Engineer: The target is a ubiquitin-like domain-containing protein from Nepetoideae: MEGRATTSGKSRLDQPLQHKTVVAIKSQDGDTAYYRVEREKKIGVLLSIYCKGRNIKKSDVTFIHDGVRIQPTKTFIQLGIKDGDEIDAMVHQNGGGYLC
The starting binder is a nanobody: QVQLVESGGGLVQAGGSLRLSCAASGRTSSLKDMGWFRQAPGKEREFVAAIDFRDSIEYYADSVKGRFTISRDNAKNTVYLQMNSLKPEDTAVYYCAATKTPGVITNGNFTIAYWGQGTQVTVSS

Computed backbone of the complex, before any changes:
């Protein structure tokens, strides 16, 4: 029986499953979609799903969190998105939009 | 061809719980999302919850968020709907649905490739 009583915590390192977080995407007409996502995923994945589900081109919509335009290459963690946060989706009529 | 078979419906008292299952069989490799719709008598079919297969993003209608949880068993092409804190207004026929395009299941019938036969959920007060 090995009595390696190290208190570093390394010997009991459980790798918990990636915690998911709840985020809402709110359109300008008041429609709100709720998602639960893995925090380490890039947000662009969710934004693409939102657009496909509404048959909207990404170029016709702007996504905003905390007043700041979202960079799709960032993760939910990098954006500081917390459980229950809202993302605003602003759909444009004729261009003037989302820059990749 | 894909077949969707629901199970787990029944009668339950308000505040109770049920777990629905939907097993997909056949040529299931084309499926991208699976989820649940419901239809109460005299009402239009409405979206409840879904999960995409690629990224495991869960989608919820406002009326069920926090009470219902969707999950998936990849090995069996089965999705589950855990329904907690049930209310009489949750009474409906619950339909399993699947799509071949990720993210579109909330569009209702336009993009749904397959529907199940439905399972009755009745919540008594």
């Amino acid at each position: 029986m090995e009595g390696r009583a190290t208190t570093s915590g390394k010997s009991r390192l459980d790798q918990p499953l990636q915690h998911k977080t709840v985020v809402a995407i709110k359109s300008q007409d008041g429609d709100t979609a709720y998602y639960r996502v893995e925090r380490e995923k890039k947000i662009g994945v969710l934004l693409s799903i939102y657009c496909k589900g509404r048959n909207i081109k990404k170029s016709d919509v702007t996504f905003i969190h905390d007043g700041v335009r979202i960079q799709p290459t960032k993760t939910f963690i990098q954006l500081g998105i917390k459980d229950g946060d809202e993302i605003d989706a602003m759909v444009h009529q004729n261009g003037g939009g989302y820059l990749c | 061809q894909v077949q969707l078979v629901e199970s787990g419906g029944g009668l339950v008292q308000a505040g109770g719980s049920l777990r629905l299952s939907c097993a997909a069989s056949g040529r299931t490799s084309s499926l991208k999302d699976m989820g649940w719709f419901r239809q109460a008598p005299g009402k239009e079919r409405e979206f409840v919850a879904a999960i995409d297969f690629r990224d495991s993003i869960e989608y919820y209608a406002d009326s069920v968020k926090g009470r219902f949880t969707i999950s998936r068993d990849n090995a069996k092409n089965t999705v589950y709907l855990q329904m907690n804190s049930l209310k009489p207004e949750d009474t409906a026929v619950y339909y399993c649905a699947a799509t071949k395009t990720p993210g579109v299941i909330t569009n209702g019938n336009f993009t749904i490739a397959y529907w199940g036969q439905g399972t009755q959920v009745t919540v008594s007060s």
Where do they meet?

Analyst: At the target's strand residues K20 and Y34 to E38, loop residue K41, and helical residues from V45 to R54. The binder mainly uses CDR2, with CDR3 and nearby framework. Numbering is sequential along each chain, not an antibody scheme. All structures and outcomes here are computed, not measured.

Engineer: Round one makes I57P, E58D and V104N in the binder. CDR2's I57 nestles against target Y35, V37, L46 and I49. E58 forms salt bridges with target K20 and R36, plus a backbone hydrogen bond with R36. CDR3's V104 touches target K52. Do these swaps favour binding?

Analyst: They strongly disfavour it in the prediction, and no reliable pose emerges. Proline may distort the backbone pairing next door, but three simultaneous swaps can't be separated. The start remains the running best.

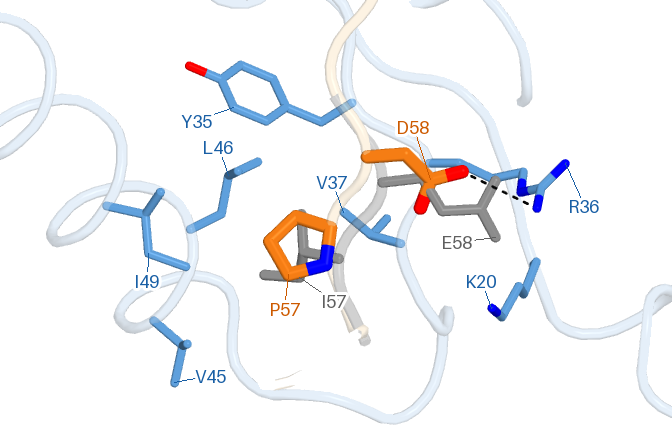
I57P and E58D near target K20, R36 and I49, with old side chains gray, new ones orange and target residues blue. In every panel, a dashed line is a polar contact in that particular model; the text counts only contacts that most of the models share.

Engineer: E58L replaces that doubly bridged glutamate. Good idea or bad?

Analyst: Bad; predicted binding drops sharply, with no settled pose. Leucine presumably leaves the target's two positive charges without their partner.

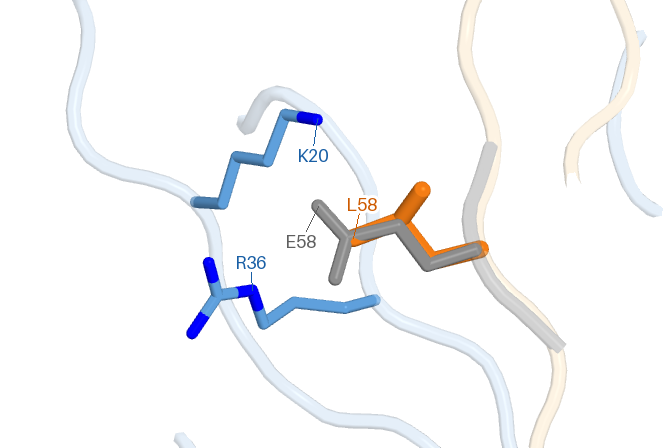
E58L, overlaid on the earlier pose, with target K20 and R36.

Engineer: I57Y and Y59K change two CDR2 residues that both touch target Y35 and I49. Help or hurt?

Analyst: They hurt badly in the model, which finds no dependable placement. Tyrosine may crowd the hydrophobic patch, or lysine may bring unwelcome charge.

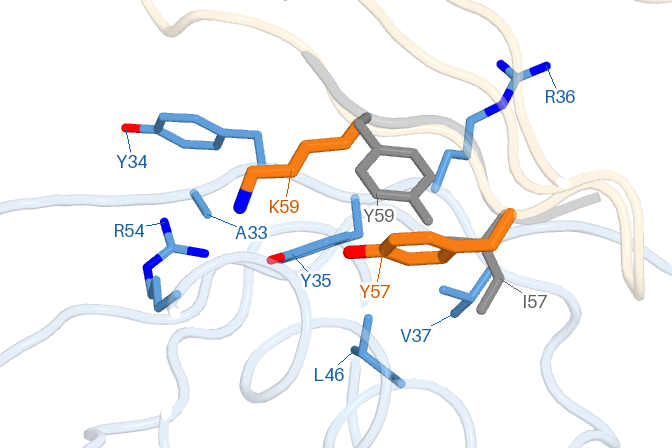
I57Y and Y59K, overlaid on the earlier pose, near target Y35, V37 and L46.

Engineer: E58D alone shortens the side chain reaching target K20 and R36. Which way does affinity shift?

Analyst: Downward, by prediction, and the pose is uncertain. The charge survives, so reach probably matters too.

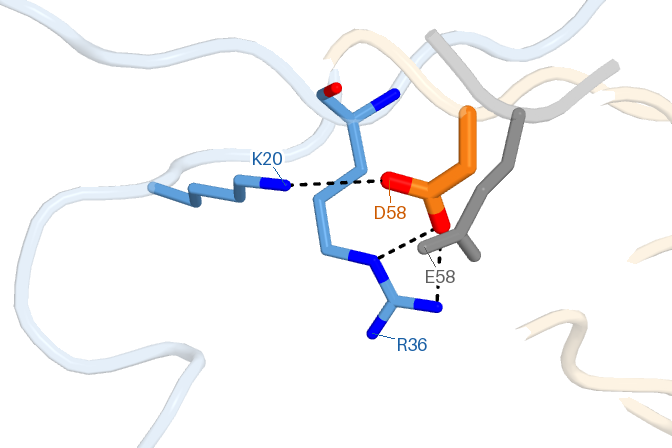
E58D with target K20 and R36.

Engineer: D55Q changes a CDR2 aspartate that forms a salt bridge with target K41 and touches V45. Is it likely to harm binding?

Analyst: No, it is predicted to be beneficial, and joins the running best. Glutamine hydrogen-bonds to K41 and still touches V45. The salt bridge seems dispensable, though these contacts don't explain the gain.

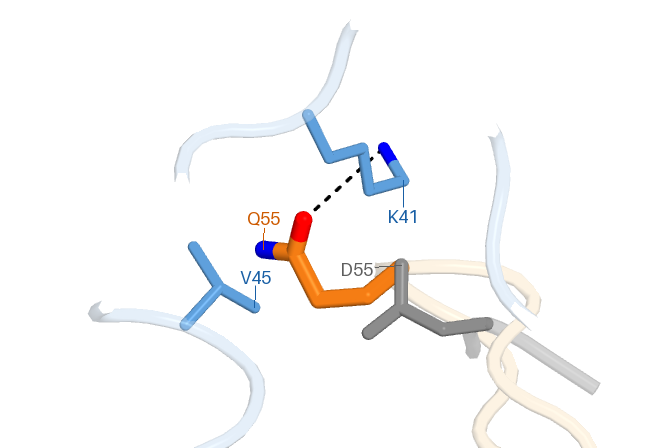
D55Q with target K41 and V45.

Engineer: I57V and Y59W alter the pair covering the hydrophobic patch around target Y35 and I49. Do they favour binding?

Analyst: They disfavour predicted binding. W59 keeps tyrosine's partners, but V57 misses target L46. Binder Q55 also loses K41 and V45, and binder S56 its backbone bond to K20. Valine may underfill the patch, or tryptophan may displace the loop.

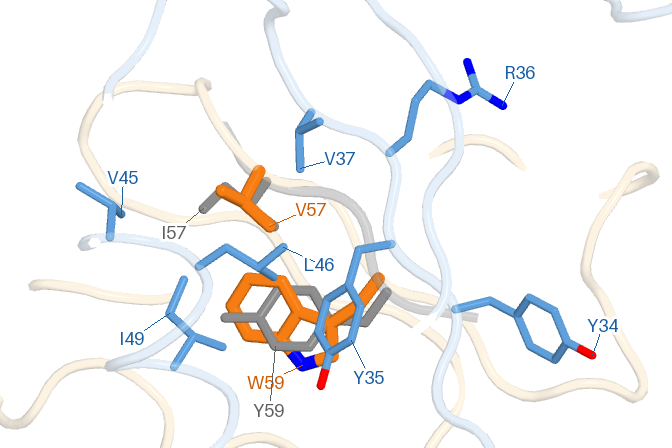
I57V and Y59W near target Y35, L46 and I49.

Engineer: Take D52F with E58Q. CDR2's D52 rests against target I49, and E58 bridges K20 and R36. Good idea or bad?

Analyst: Bad; modelled binding falls steeply, without a trustworthy pose. Neutralising E58 is a plausible cause, though phenylalanine's bulk could contribute.

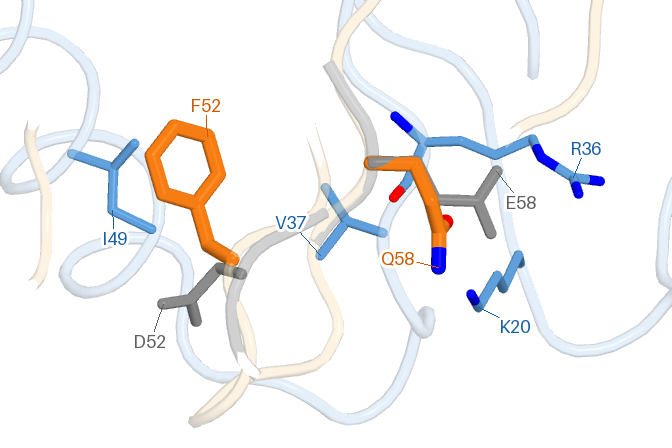
E58Q and D52F, overlaid on the earlier pose, with target K20, R36 and I49.

Engineer: I57T changes the isoleucine in the hydrophobic patch, and N109R a CDR3 residue grazing target G53 and R54. Help or hurt?

Analyst: They are predicted to hurt greatly, and the placement is unresolved. Threonine puts a hydroxyl among nonpolar groups, while arginine might repel R54. Either could be responsible.

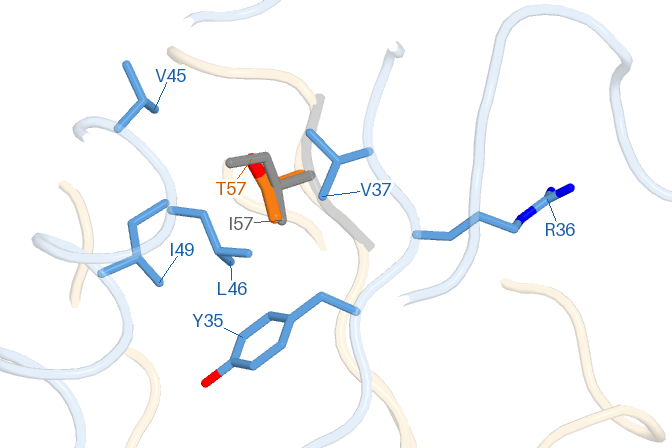
I57T, overlaid on the earlier pose, near target V37, L46 and I49.

Engineer: N107I is in CDR3, where the asparagine now only brushes target G53 and R54. Which way does affinity go?

Analyst: Far downward in the prediction, with no convincing pose. Such light contacts don't explain that; perhaps isoleucine changes the loop's shape.

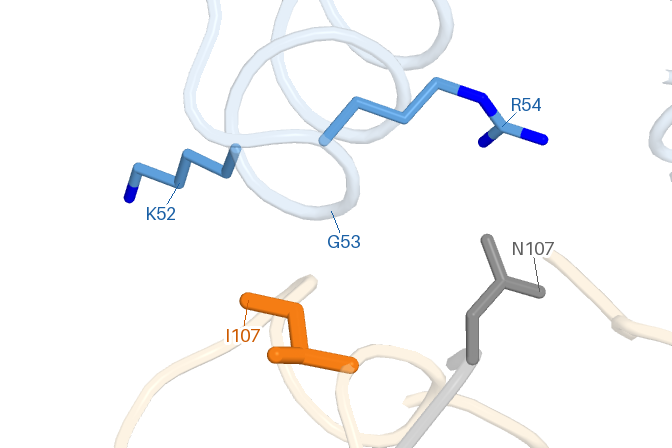
N107I near target K52, G53 and R54.

Engineer: I57K changes the residue against target V37 and L46, and F110V a CDR3 residue skimming G53. Likely harmful?

Analyst: Yes, likely very harmful; the model can't place the binder reliably. Burying lysine would be costly, though F110 might also support its own loop.

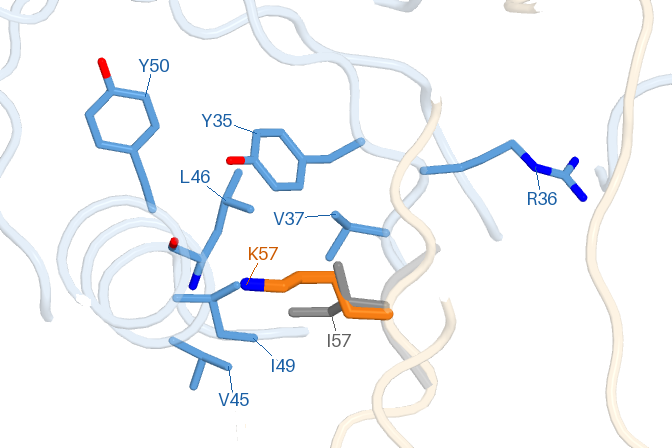
I57K, overlaid on the earlier pose, near target V37, L46 and I49.

Engineer: I57R and Y59K replace the two residues lying against target Y35. Do they favour binding?

Analyst: They heavily disfavour it, by prediction, leaving no clear pose. Two positive charges probably suit neither the hydrophobic patch nor its basic surroundings.

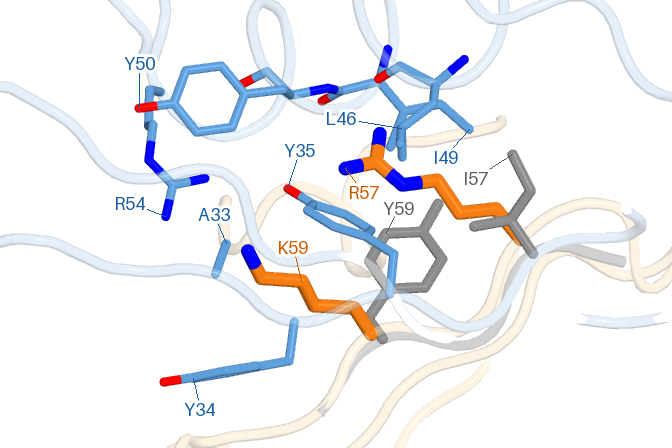
I57R and Y59K, overlaid on the earlier pose, near target Y35, I49 and R54.

Engineer: Consider S56D, V104T and N107K. CDR2's S56 has a backbone hydrogen bond to target K20, V104 touches K52, and N107 brushes G53 and R54. Good idea or bad?

Analyst: Good; predicted affinity rises, and all three enter the running best. D56 keeps the backbone bond and adds a salt bridge with K20, despite the target's negative E38 nearby. T104 still touches K52. K107 hydrogen-bonds to K52's backbone and meets target G53 and N55. Either new polar link could help, but neither is isolated.

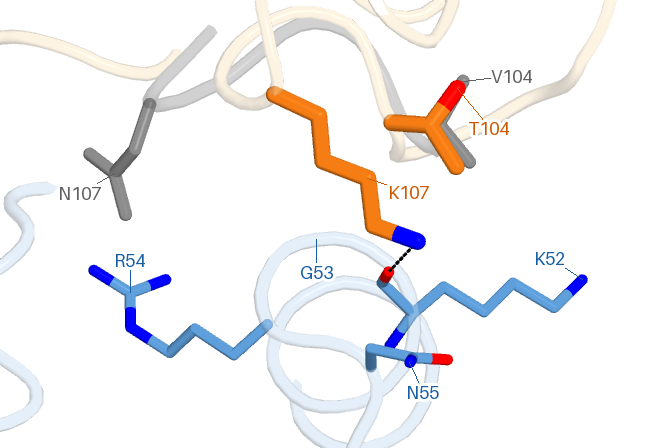
N107K and V104T near target K52, G53 and N55, with the old binder overlaid on the new pose.

Engineer: D52V changes the aspartate against target I49. Help or hurt?

Analyst: It helps in the model and is carried forward. V52 keeps the I49 contact, although binder Q55 loses its hydrogen bond to K41 and binder K107 leaves G53. A compact nonpolar side chain probably suits isoleucine better than a charge does.

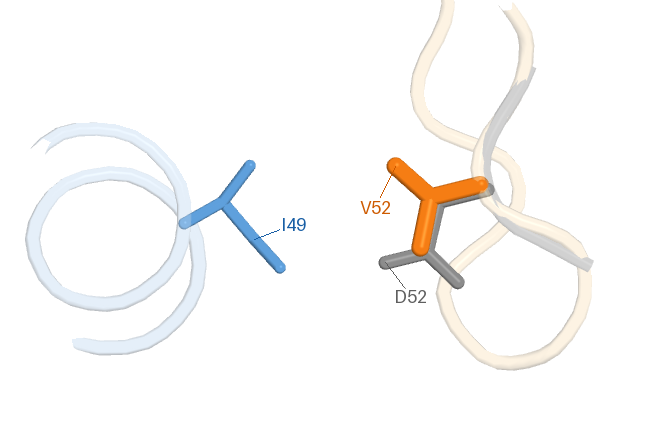
D52V with target I49.

Engineer: D56V replaces the aspartate that bonds to target K20 and sits near E38. Which way does affinity move?

Analyst: Sharply downward, as predicted. Valine only grazes target R36 and E38, and both links to K20 vanish. That loss apparently outweighs any relief from repulsion by E38.

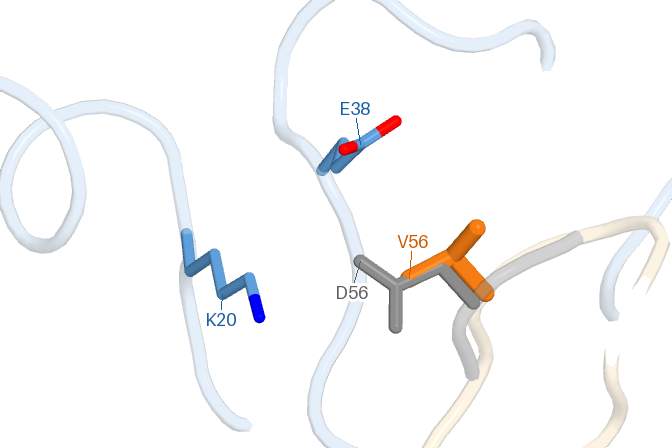
D56V with target K20 and E38.

Engineer: Take Q55D, T106L and A113D. Q55 touches target V45. In CDR3, T106 hydrogen-bonds to the backbone of target G53, while A113 has no lasting contact. Likely harmful?

Analyst: Yes, likely severely harmful, and the modelled pose shifts. D55 touches V45 and I49, but neither L106 nor D113 holds the target. Losing threonine's hydrogen bond may loosen CDR3, though the blame can't be assigned.

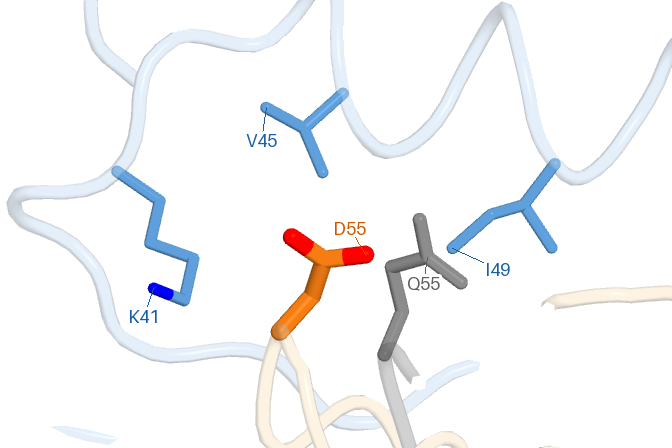
Q55D with target K41, V45 and I49.

Engineer: G103Q changes a CDR3 glycine whose backbone hydrogen-bonds to that of target G53. Does it favour binding?

Analyst: It disfavours predicted binding. Q103 touches target K52, but the backbone bond goes, as does binder V52's contact with I49. Glycine probably permits a close approach that glutamine prevents.

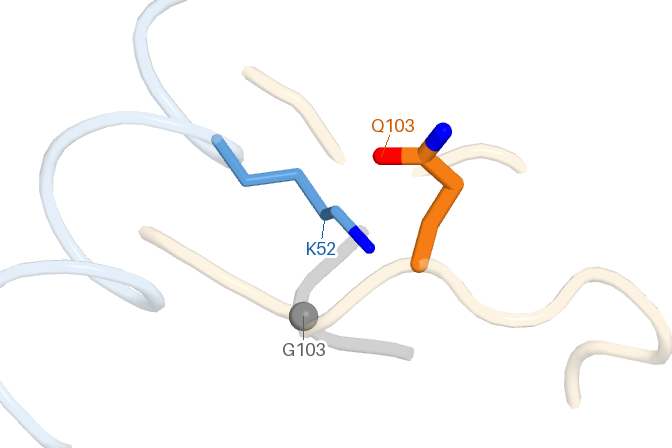
G103Q with target K52, the old binder overlaid on the new pose.

Engineer: Q55D comes with Y59Q. Q55 touches target V45, and Y59 now touches just Y35. Good idea or bad?

Analyst: Good; computed affinity rises, and both join the running best. D55 makes a backbone hydrogen bond to K41 and touches V45 and I49. Q59 keeps Y35, and binder I57 gains K41. CDR2 may sit more snugly, but neither swap earns sole credit. Since Q55D also appeared in a losing combination, its value may depend on its neighbours.

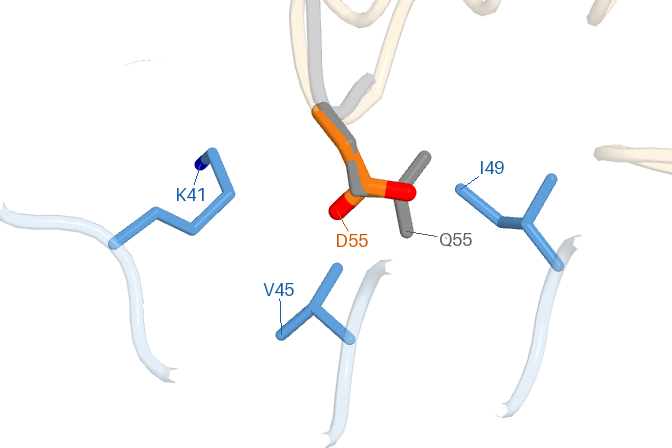
Q55D beside target K41, V45 and I49.

Engineer: Which design is best overall?

Analyst: That one, with a confidently modelled interface and predicted binding far better than the start. It carries D52V, S56D, Y59Q, V104T and N107K, with position 55 back to aspartate: QVQLVESGGGLVQAGGSLRLSCAASGRTSSLKDMGWFRQAPGKEREFVAAIVFRDDIEQYADSVKGRFTISRDNAKNTVYLQMNSLKPEDTAVYYCAATKTPGTITKGNFTIAYWGQGTQVTVSS

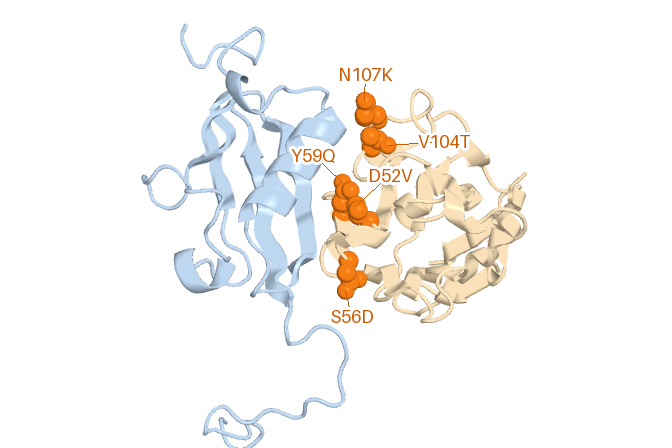
The final complex, target pale blue and binder pale orange, with side chains that differ from the start as orange spheres.

Engineer: So what does this target want from a binder?

Analyst: The predictions favour a CDR2 that combines acidic and hydrophobic contacts. Binder E58 supplies the charge and reach for target K20 and R36, and D56 adds a bridge to K20. I57 fits against target V37, L46 and I49, with compact, nonpolar V52 also on I49. Every replacement of I57 fared worse, though always alongside other swaps. Position 55 accepts aspartate or glutamine according to context, and 59 can meet target Y35 without a ring.

Backbone bonds hold the flanks: binder Y60 to target Y34, supported by framework D62 and K65, and binder G103 to target G53, with T104 against K52. The predictions argue against shortening or neutralising E58, enlarging G103, placing valine at 56 or isoleucine at 107, and, less certainly, putting positive charge at 57 or 59.